Researcher: A phenylalanine stands among the charged and polar side chains of a helical site on Skp (OmpH), the outer membrane chaperone from Rhodoferax. That site is the target of a 64-residue minibinder.

The target sequence, possibly a single domain, is: MSAAQAADFSAGRVGFVNLERVLKESAPAKVSQGKLEKEFSTRQKDGAAQDAAFKAAVTKFQTDAPVLAEAKRLEQQKKLIEQERELQRAQRDFQEDLNKRKNEELQKLLVSVNKAVKDIAATEKLDFVLQSAIFVNPKNDLTDRVLKMLESAGAN

The starting binder is: DDKYDYYIFKLKDSDGKEYTVNVKIPKGEKNPKLKVERIAFWALPFIPEEVQEQFEKQLEELFQ

Predicted structure:
Amino acid sequence: MSAAQAADFSAGRVGFVNLERVLKESAPAKVSQGKLEKEFSTRQKDGAAQDAAFKAAVTKFQTDAPVLAEAKRLEQQKKLIEQERELQRAQRDFQEDLNKRKNEELQKLLVSVNKAVKDIAATEKLDFVLQSAIFVNPKNDLTDRVLKMLESAGAN
Amino acid sequence: DDKYDYYIFKLKDSDGKEYTVNVKIPKGEKNPKLKVERIAFWALPFIPEEVQEQFEKQLEELFQ
Repeated sequence: MSAAQAADFSAGRVGFVNLERVLKESAPAKVSQGKLEKEFSTRQKDGAAQDAAFKAAVTKFQTDAPVLAEAKRLEQQKKLIEQERELQRAQRDFQEDLNKRKNEELQKLLVSVNKAVKDIAATEKLDFVLQSAIFVNPKNDLTDRVLKMLESAGAN
Repeated sequence: DDKYDYYIFKLKDSDGKEYTVNVKIPKGEKNPKLKVERIAFWALPFIPEEVQEQFEKQLEELFQ
């Protein structure tokens, strides 16, 4: 009678994923890094060229200023100030745009990681998947399996 | 070269990946630190934050 009424509680099945490794080493993560570098390549080269042009303009002004009439010198100085302000704006905008794009790519990658983890959890009947642990038995560590799944999912 | 000062920074992230910044500045530049910083920004815009912090520390030490 009473033994059959005792609850049969089993410990939950647990997995582990080193998310930091997945976000750095996965095929989609590497593709995203290359995509961002290509996406910003022209702006990077243009910014470098704009900075070089400003540097040359400053050098020319330093050479010309002692023999320029005051009104002309002040006009050219004003143009250099405006050019430097444009450089500073371009640098800020590039950094902000790159950070925004990095976050967008991270969000997409996290969606893919979450799907891979959920698929494994369903197959292995896991109750929890942890991303942080002091100790992980290798048989509970799903990191390489997630990396492998993301490798095939990264294809078209 | 007697017309330029050369600045070389070698940086490494926690994974061991190396980054090199090589900048030349004409001699007599009034604010060489600012110019080096700006040129380096456009040369290596895709570096991790930890590498950026390392660069800034080396830059401050060089121009103190």

Modeller: All the structures and outcomes here are computed, and none is measured in an experiment. Each candidate is compared with the best design so far.

Researcher: In the binder's second strand, K24 makes a backbone hydrogen bond to target K55. Would K24E make the binder better?

Modeller: Probably not; it looks worse, and the model cannot place the candidate reliably. Glutamate could make the same backbone bond, so the contacts don't explain the loss.

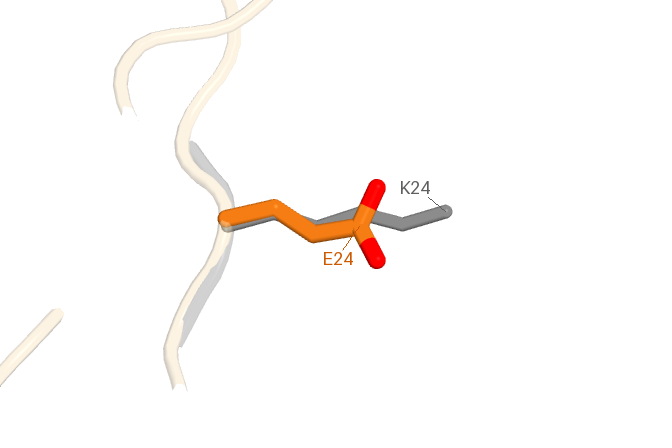
K24E overlaid on the earlier pose, with the old side chain gray and the new one orange; target residues are blue in the close-ups, but none is near enough here. Dashes in these pictures mark polar contacts in a single prediction; the text counts only contacts that most of the models share.

Researcher: Binder S14, in a loop, just grazes the target's own K24. Which way does affinity move with S14H?

Modeller: It is predicted to stay put. Histidine rests against that lysine and hydrogen bonds to it, but such polar contacts may only replace ones made with water. Serine stays.

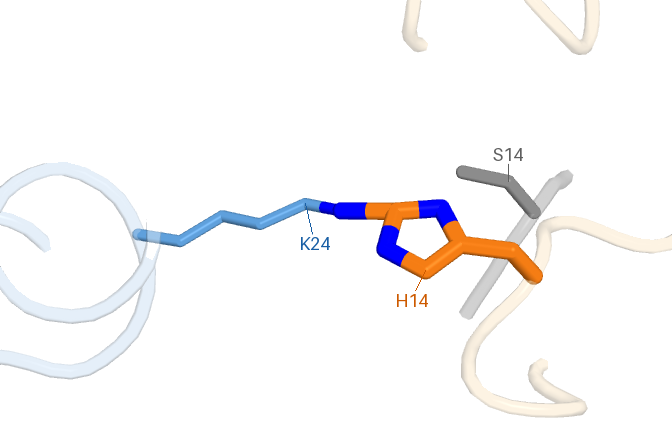
S14H beside target K24.

Researcher: Binder E37, in the first helix, has no lasting contact with the target. Is the E37K variant a stronger binder?

Modeller: No, it is predicted to be weaker, with no dependable bound arrangement. The charge reversal might disturb the binder itself, but the contacts offer no explanation.

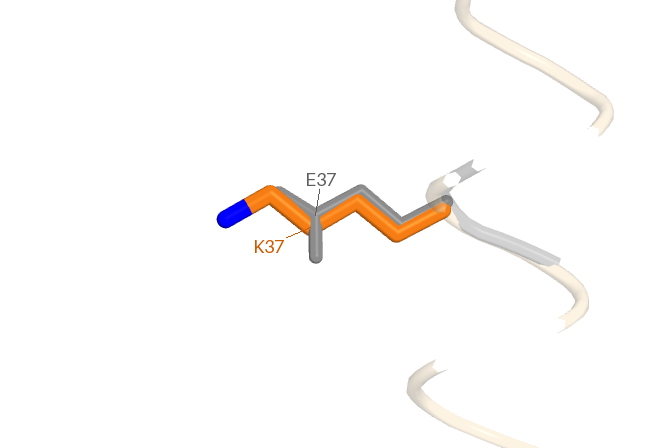
E37K overlaid on the earlier pose, with no target residue in range.

Researcher: The binder's loop residue F46 lies against target E37, F40, F94 and L98. Is F46R likely to gain or lose affinity?

Modeller: It is expected to lose affinity, and its position on the target becomes uncertain. Arginine could in principle pair with target E37, but the patch is largely hydrophobic and probably suits a nonpolar ring better.

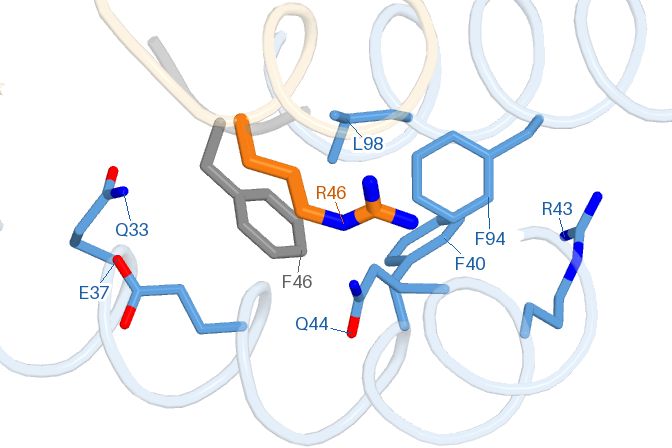
F46R overlaid on the earlier pose, among target residues including E37, F40, F94 and L98.

Researcher: Next door, binder P45 touches target Q44 and F94. Does P45A improve or worsen binding?

Modeller: It improves predicted binding, and the substitution is carried forward. Alanine keeps the F94 contact while binder F46 picks up Q44, although binder R38 loses its salt bridge to target D51. Removing proline's constraint may let the loop settle more comfortably.

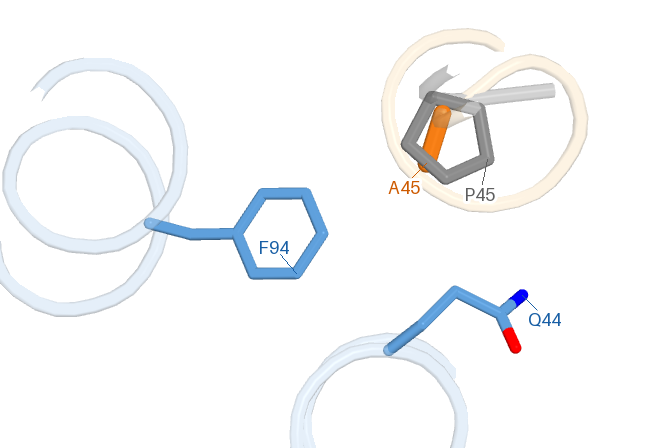
P45A with target Q44 and F94.

Researcher: F41, in the binder's first helix, leans on target Q91, F94 and Q95. Would F41G make the binder better?

Modeller: Probably, yes, and by a large margin, so it joins P45A. Glycine only brushes Q91, and binder F46 loses target F94. Farther away, however, binder Y4 gains target T59, and binder P26 gains V58 and T59. Glycine usually destabilizes a helix, so I infer that removing the bulky ring lets the whole binder sit better.

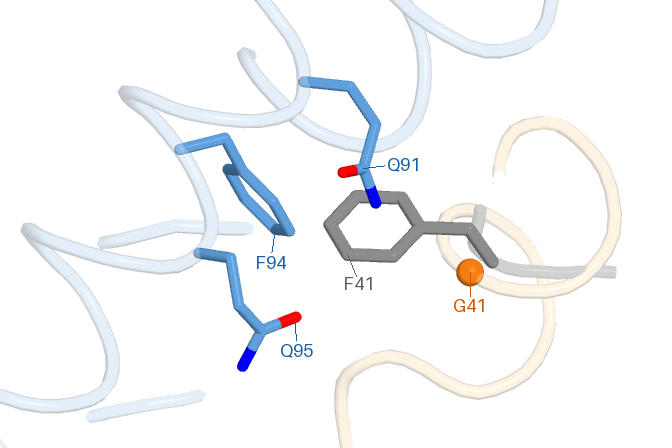
F41G with target Q91, F94 and Q95.

Researcher: The binder's loop residue E29 makes no consistent target contact. Where does affinity go with E29D?

Modeller: Nowhere, by the prediction. Aspartate makes no consistent contact either, and shortening the side chain while keeping its charge seems to matter little. Glutamate stays.

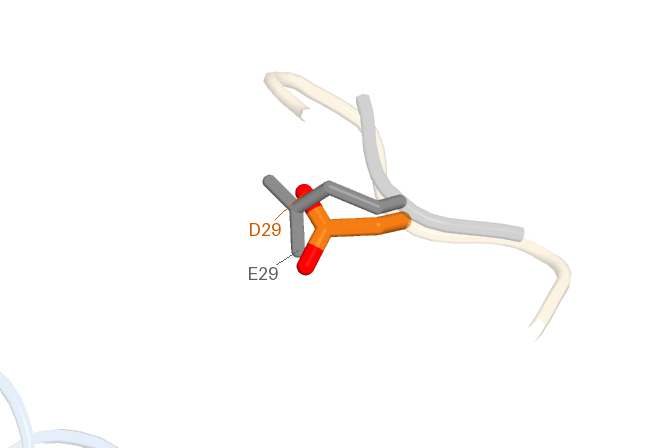
E29D, with no target residue near enough to draw.

Researcher: In the same loop, binder K27 hydrogen bonds through its backbone to target Q62. Does K27G give a stronger binder?

Modeller: No, a much weaker one is predicted. The Q62 bond disappears, binder P26 leaves target T59, and binder I39 leaves target D51. Glycine still has the backbone atoms for that bond, so its flexibility may be loosening the loop that positions them.

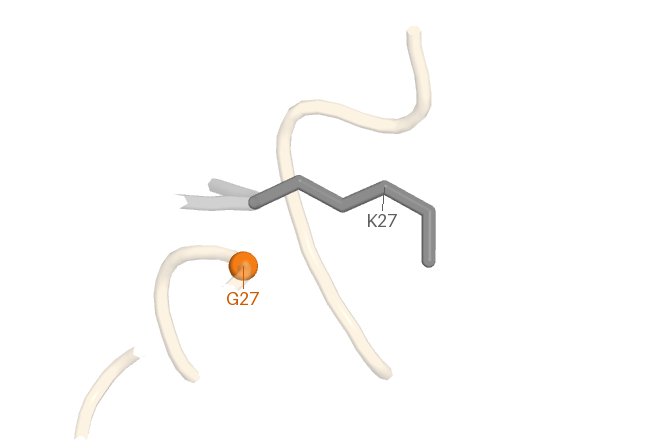
K27G with the old binder overlaid on the new pose, and no target residue in range.

Researcher: Y4, in the binder's first strand, rests on target T59. Should we expect Y4R to gain or lose affinity?

Modeller: Expect a large loss, with no trustworthy placement of the binder. Arginine removes the aromatic ring and brings positive charge near target K55, and either could be responsible.

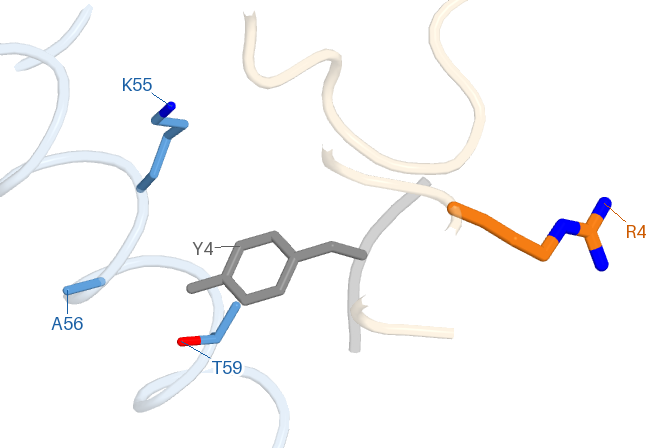
Y4R overlaid on the earlier pose, near target K55, A56 and T59.

Researcher: Binder R38, in the first helix, now forms salt bridges with target D51 and E84, hydrogen bonds to Q88, and lies along E84, L87, Q88 and Q91. Does R38D help or hurt binding?

Modeller: It hurts predicted binding badly, and the model finds no convincing complex. Aspartate is short and puts negative charge near acidic residues, so attraction probably turns into repulsion.

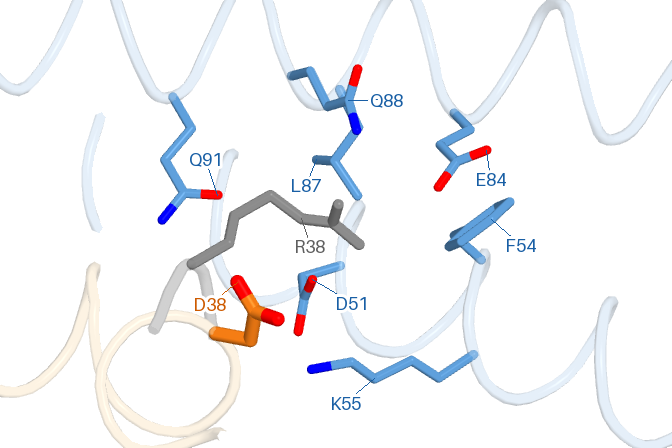
R38D with target residues including D51, E84, L87, Q88 and Q91.

Researcher: Would R38K, replacing that same arginine between target D51 and E84, make the binder better?

Modeller: Probably not; it looks far worse, again without a reliable placement. Positive charge alone appears insufficient. Arginine's broad, flat guanidinium group can bond in several directions, which lysine's compact amino group may be unable to match here.

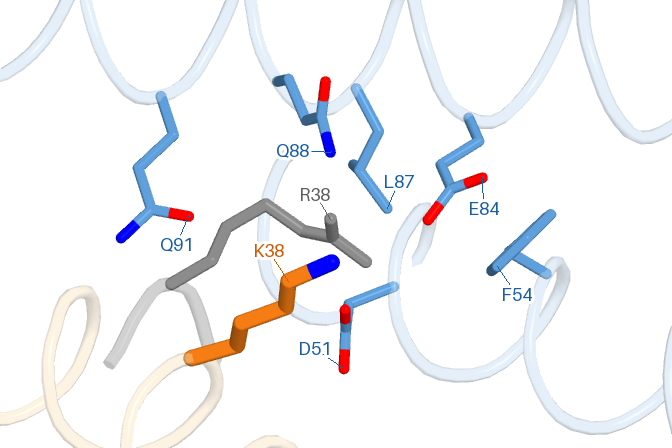
R38K with target residues including D51, E84 and Q88.

Researcher: Y6, in the binder's first strand, has no persistent target contact. In which direction does Y6E move affinity?

Modeller: Upward in the prediction, so it is kept with F41G and P45A. The glutamate has no persistent contact either. Binder Y4 gains target K55, and binder R38 lies closer against target D51. Meanwhile, binder K24 loses its backbone bond to K55, binder I39 leaves K55, and binder K35 loses close packing with target E84. The benefit seems indirect, and this mixed exchange doesn't clearly explain it.

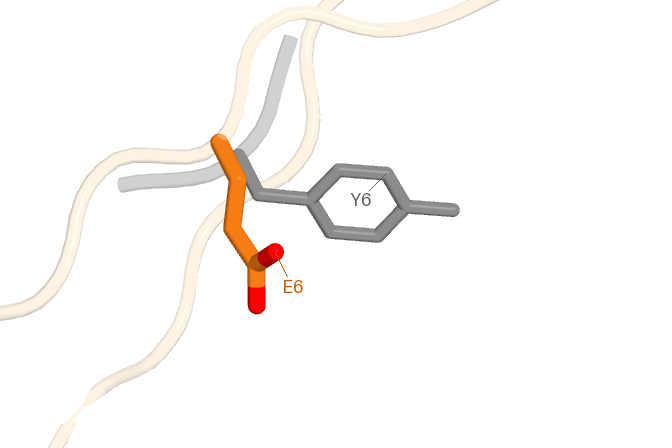
Y6E, with no target residue close enough to show.

Researcher: Binder F46 now touches target E37, F40, S41, Q44 and L98, with a backbone hydrogen bond to Q33. Is the F46H variant stronger?

Modeller: No, it is modelled as far weaker, and where it sits is unclear. Histidine keeps a ring, but a smaller and more polar one, probably a poor partner for F40 and L98.

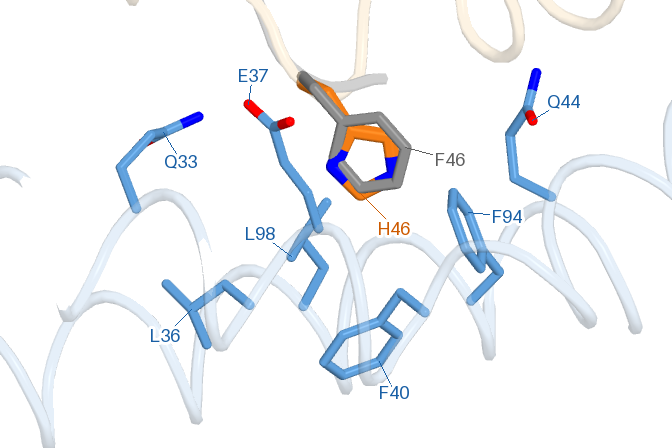
F46H overlaid on the earlier pose, among target residues including Q33, E37, F40 and L98.

Researcher: And F46L, replacing the same phenylalanine beside target F40 and L98: is a gain or a loss likely?

Modeller: A large loss is predicted. Leucine retains the backbone bond to Q33 and touches E37 and L98, but gives up F40, S41 and Q44. Binder R38 also loses target Q88, and binder W42 no longer presses against Q44. Taken with arginine and histidine, this suggests the site needs a side chain that is both broad and nonpolar.

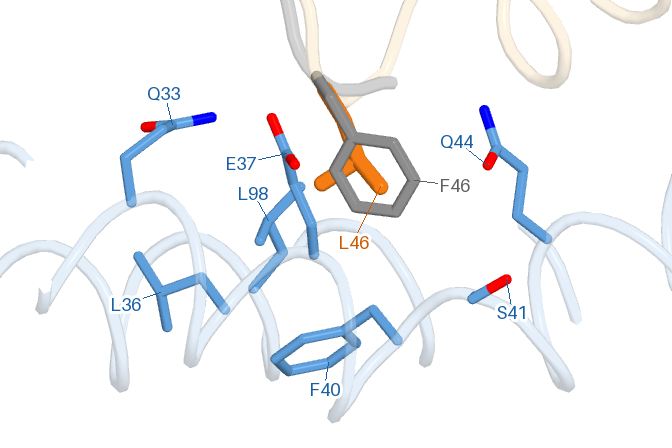
F46L with target residues including Q33, E37, F40, S41, Q44 and L98.

Researcher: L34, in the binder's first helix, only skims target Q88. Does L34A improve or worsen binding?

Modeller: Neither; it looks neutral in the model. Alanine makes no lasting contact, and binder R38 loses its hydrogen bond to Q88 and its close packing with D51. Those particular contacts may be dispensable while the arginine keeps its salt bridges. Leucine stays.

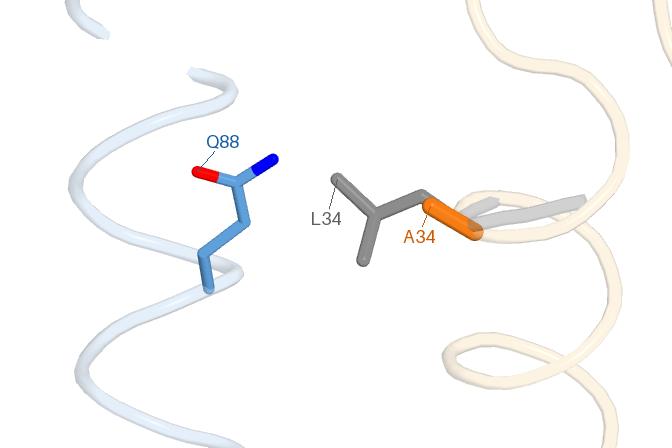
L34A beside target Q88.

Researcher: With Y6E in place, binder R38 bridges target D51 and E84, bonds to Q88, and also touches L87 and Q91. Would R38K make this version better?

Modeller: Probably not; it looks far worse here too, with no settled position on the target. Getting the same result with and without Y6E supports the inference that arginine's shape matters as well as its charge.

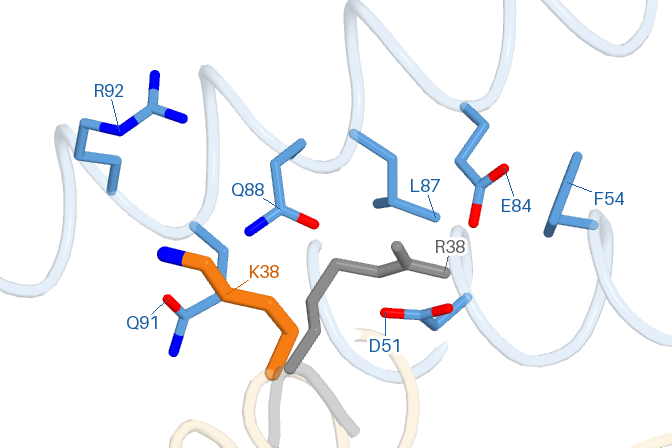
R38K overlaid on the earlier pose, among target residues including D51, E84, L87 and Q88.

Researcher: Binder Y4 now lies against target K55 and hydrogen bonds to T59. Which way does Y4F take affinity?

Modeller: It is expected to stay about level. Phenylalanine keeps the K55 contact and loses the T59 bond. Set beside Y4R, that suggests the ring matters more than the hydroxyl. Tyrosine stays.

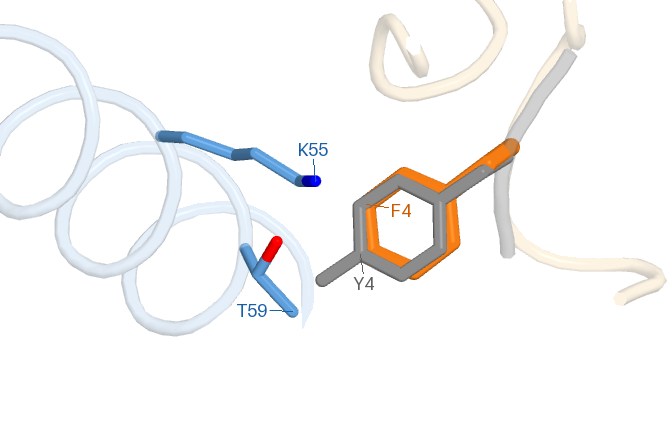
Y4F with target K55 and T59.

Researcher: Which design is best overall?

Modeller: The one combining Y6E, F41G and P45A. It is predicted to bind far better than the start, with a confidently modelled interface.

Its sequence is: DDKYDEYIFKLKDSDGKEYTVNVKIPKGEKNPKLKVERIAGWALAFIPEEVQEQFEKQLEELFQ

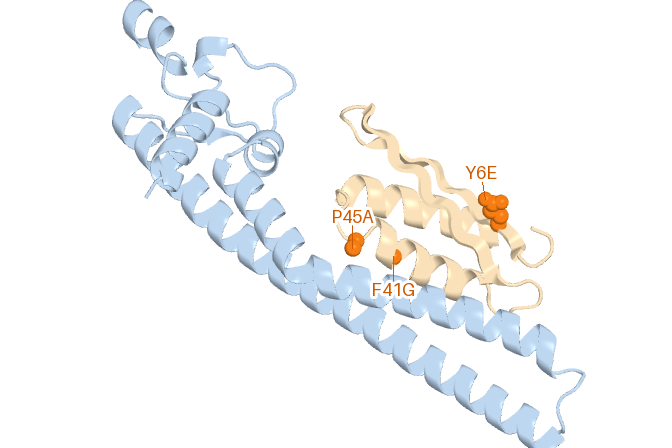
The whole final complex, with the target pale blue, the binder pale orange, and side chains that differ from the start as orange spheres.

Researcher: What does this target want from a binder?

Modeller: The predictions favor arginine at binder position 38, spanning target D51 and E84, and phenylalanine at 46, against target F40 and L98. Between them, binder W42 touches target Q44, G47, A48, A90, Q91 and F94 and hydrogen bonds to Q44 and D51. It looks central, though no substitution tests it. Around these residues, less bulk is favored: glycine at 41, and alanine at 45 beside the phenylalanine we began with, target F94.

Farther along the site, the predictions favor an aromatic ring at binder position 4 against target K55, and a loop that holds binder P26 against V58 and the backbone of binder K27 near Q62. Glutamate is preferred to tyrosine at 6, for unclear reasons. Binder D15 and K35 add untested salt bridges to target K24 and E84.

The substitutions to avoid, on these predictions, are lysine or aspartate at 38, arginine, histidine or leucine at 46, arginine at 4, glycine at 27, and charge reversals at binder K24 and E37.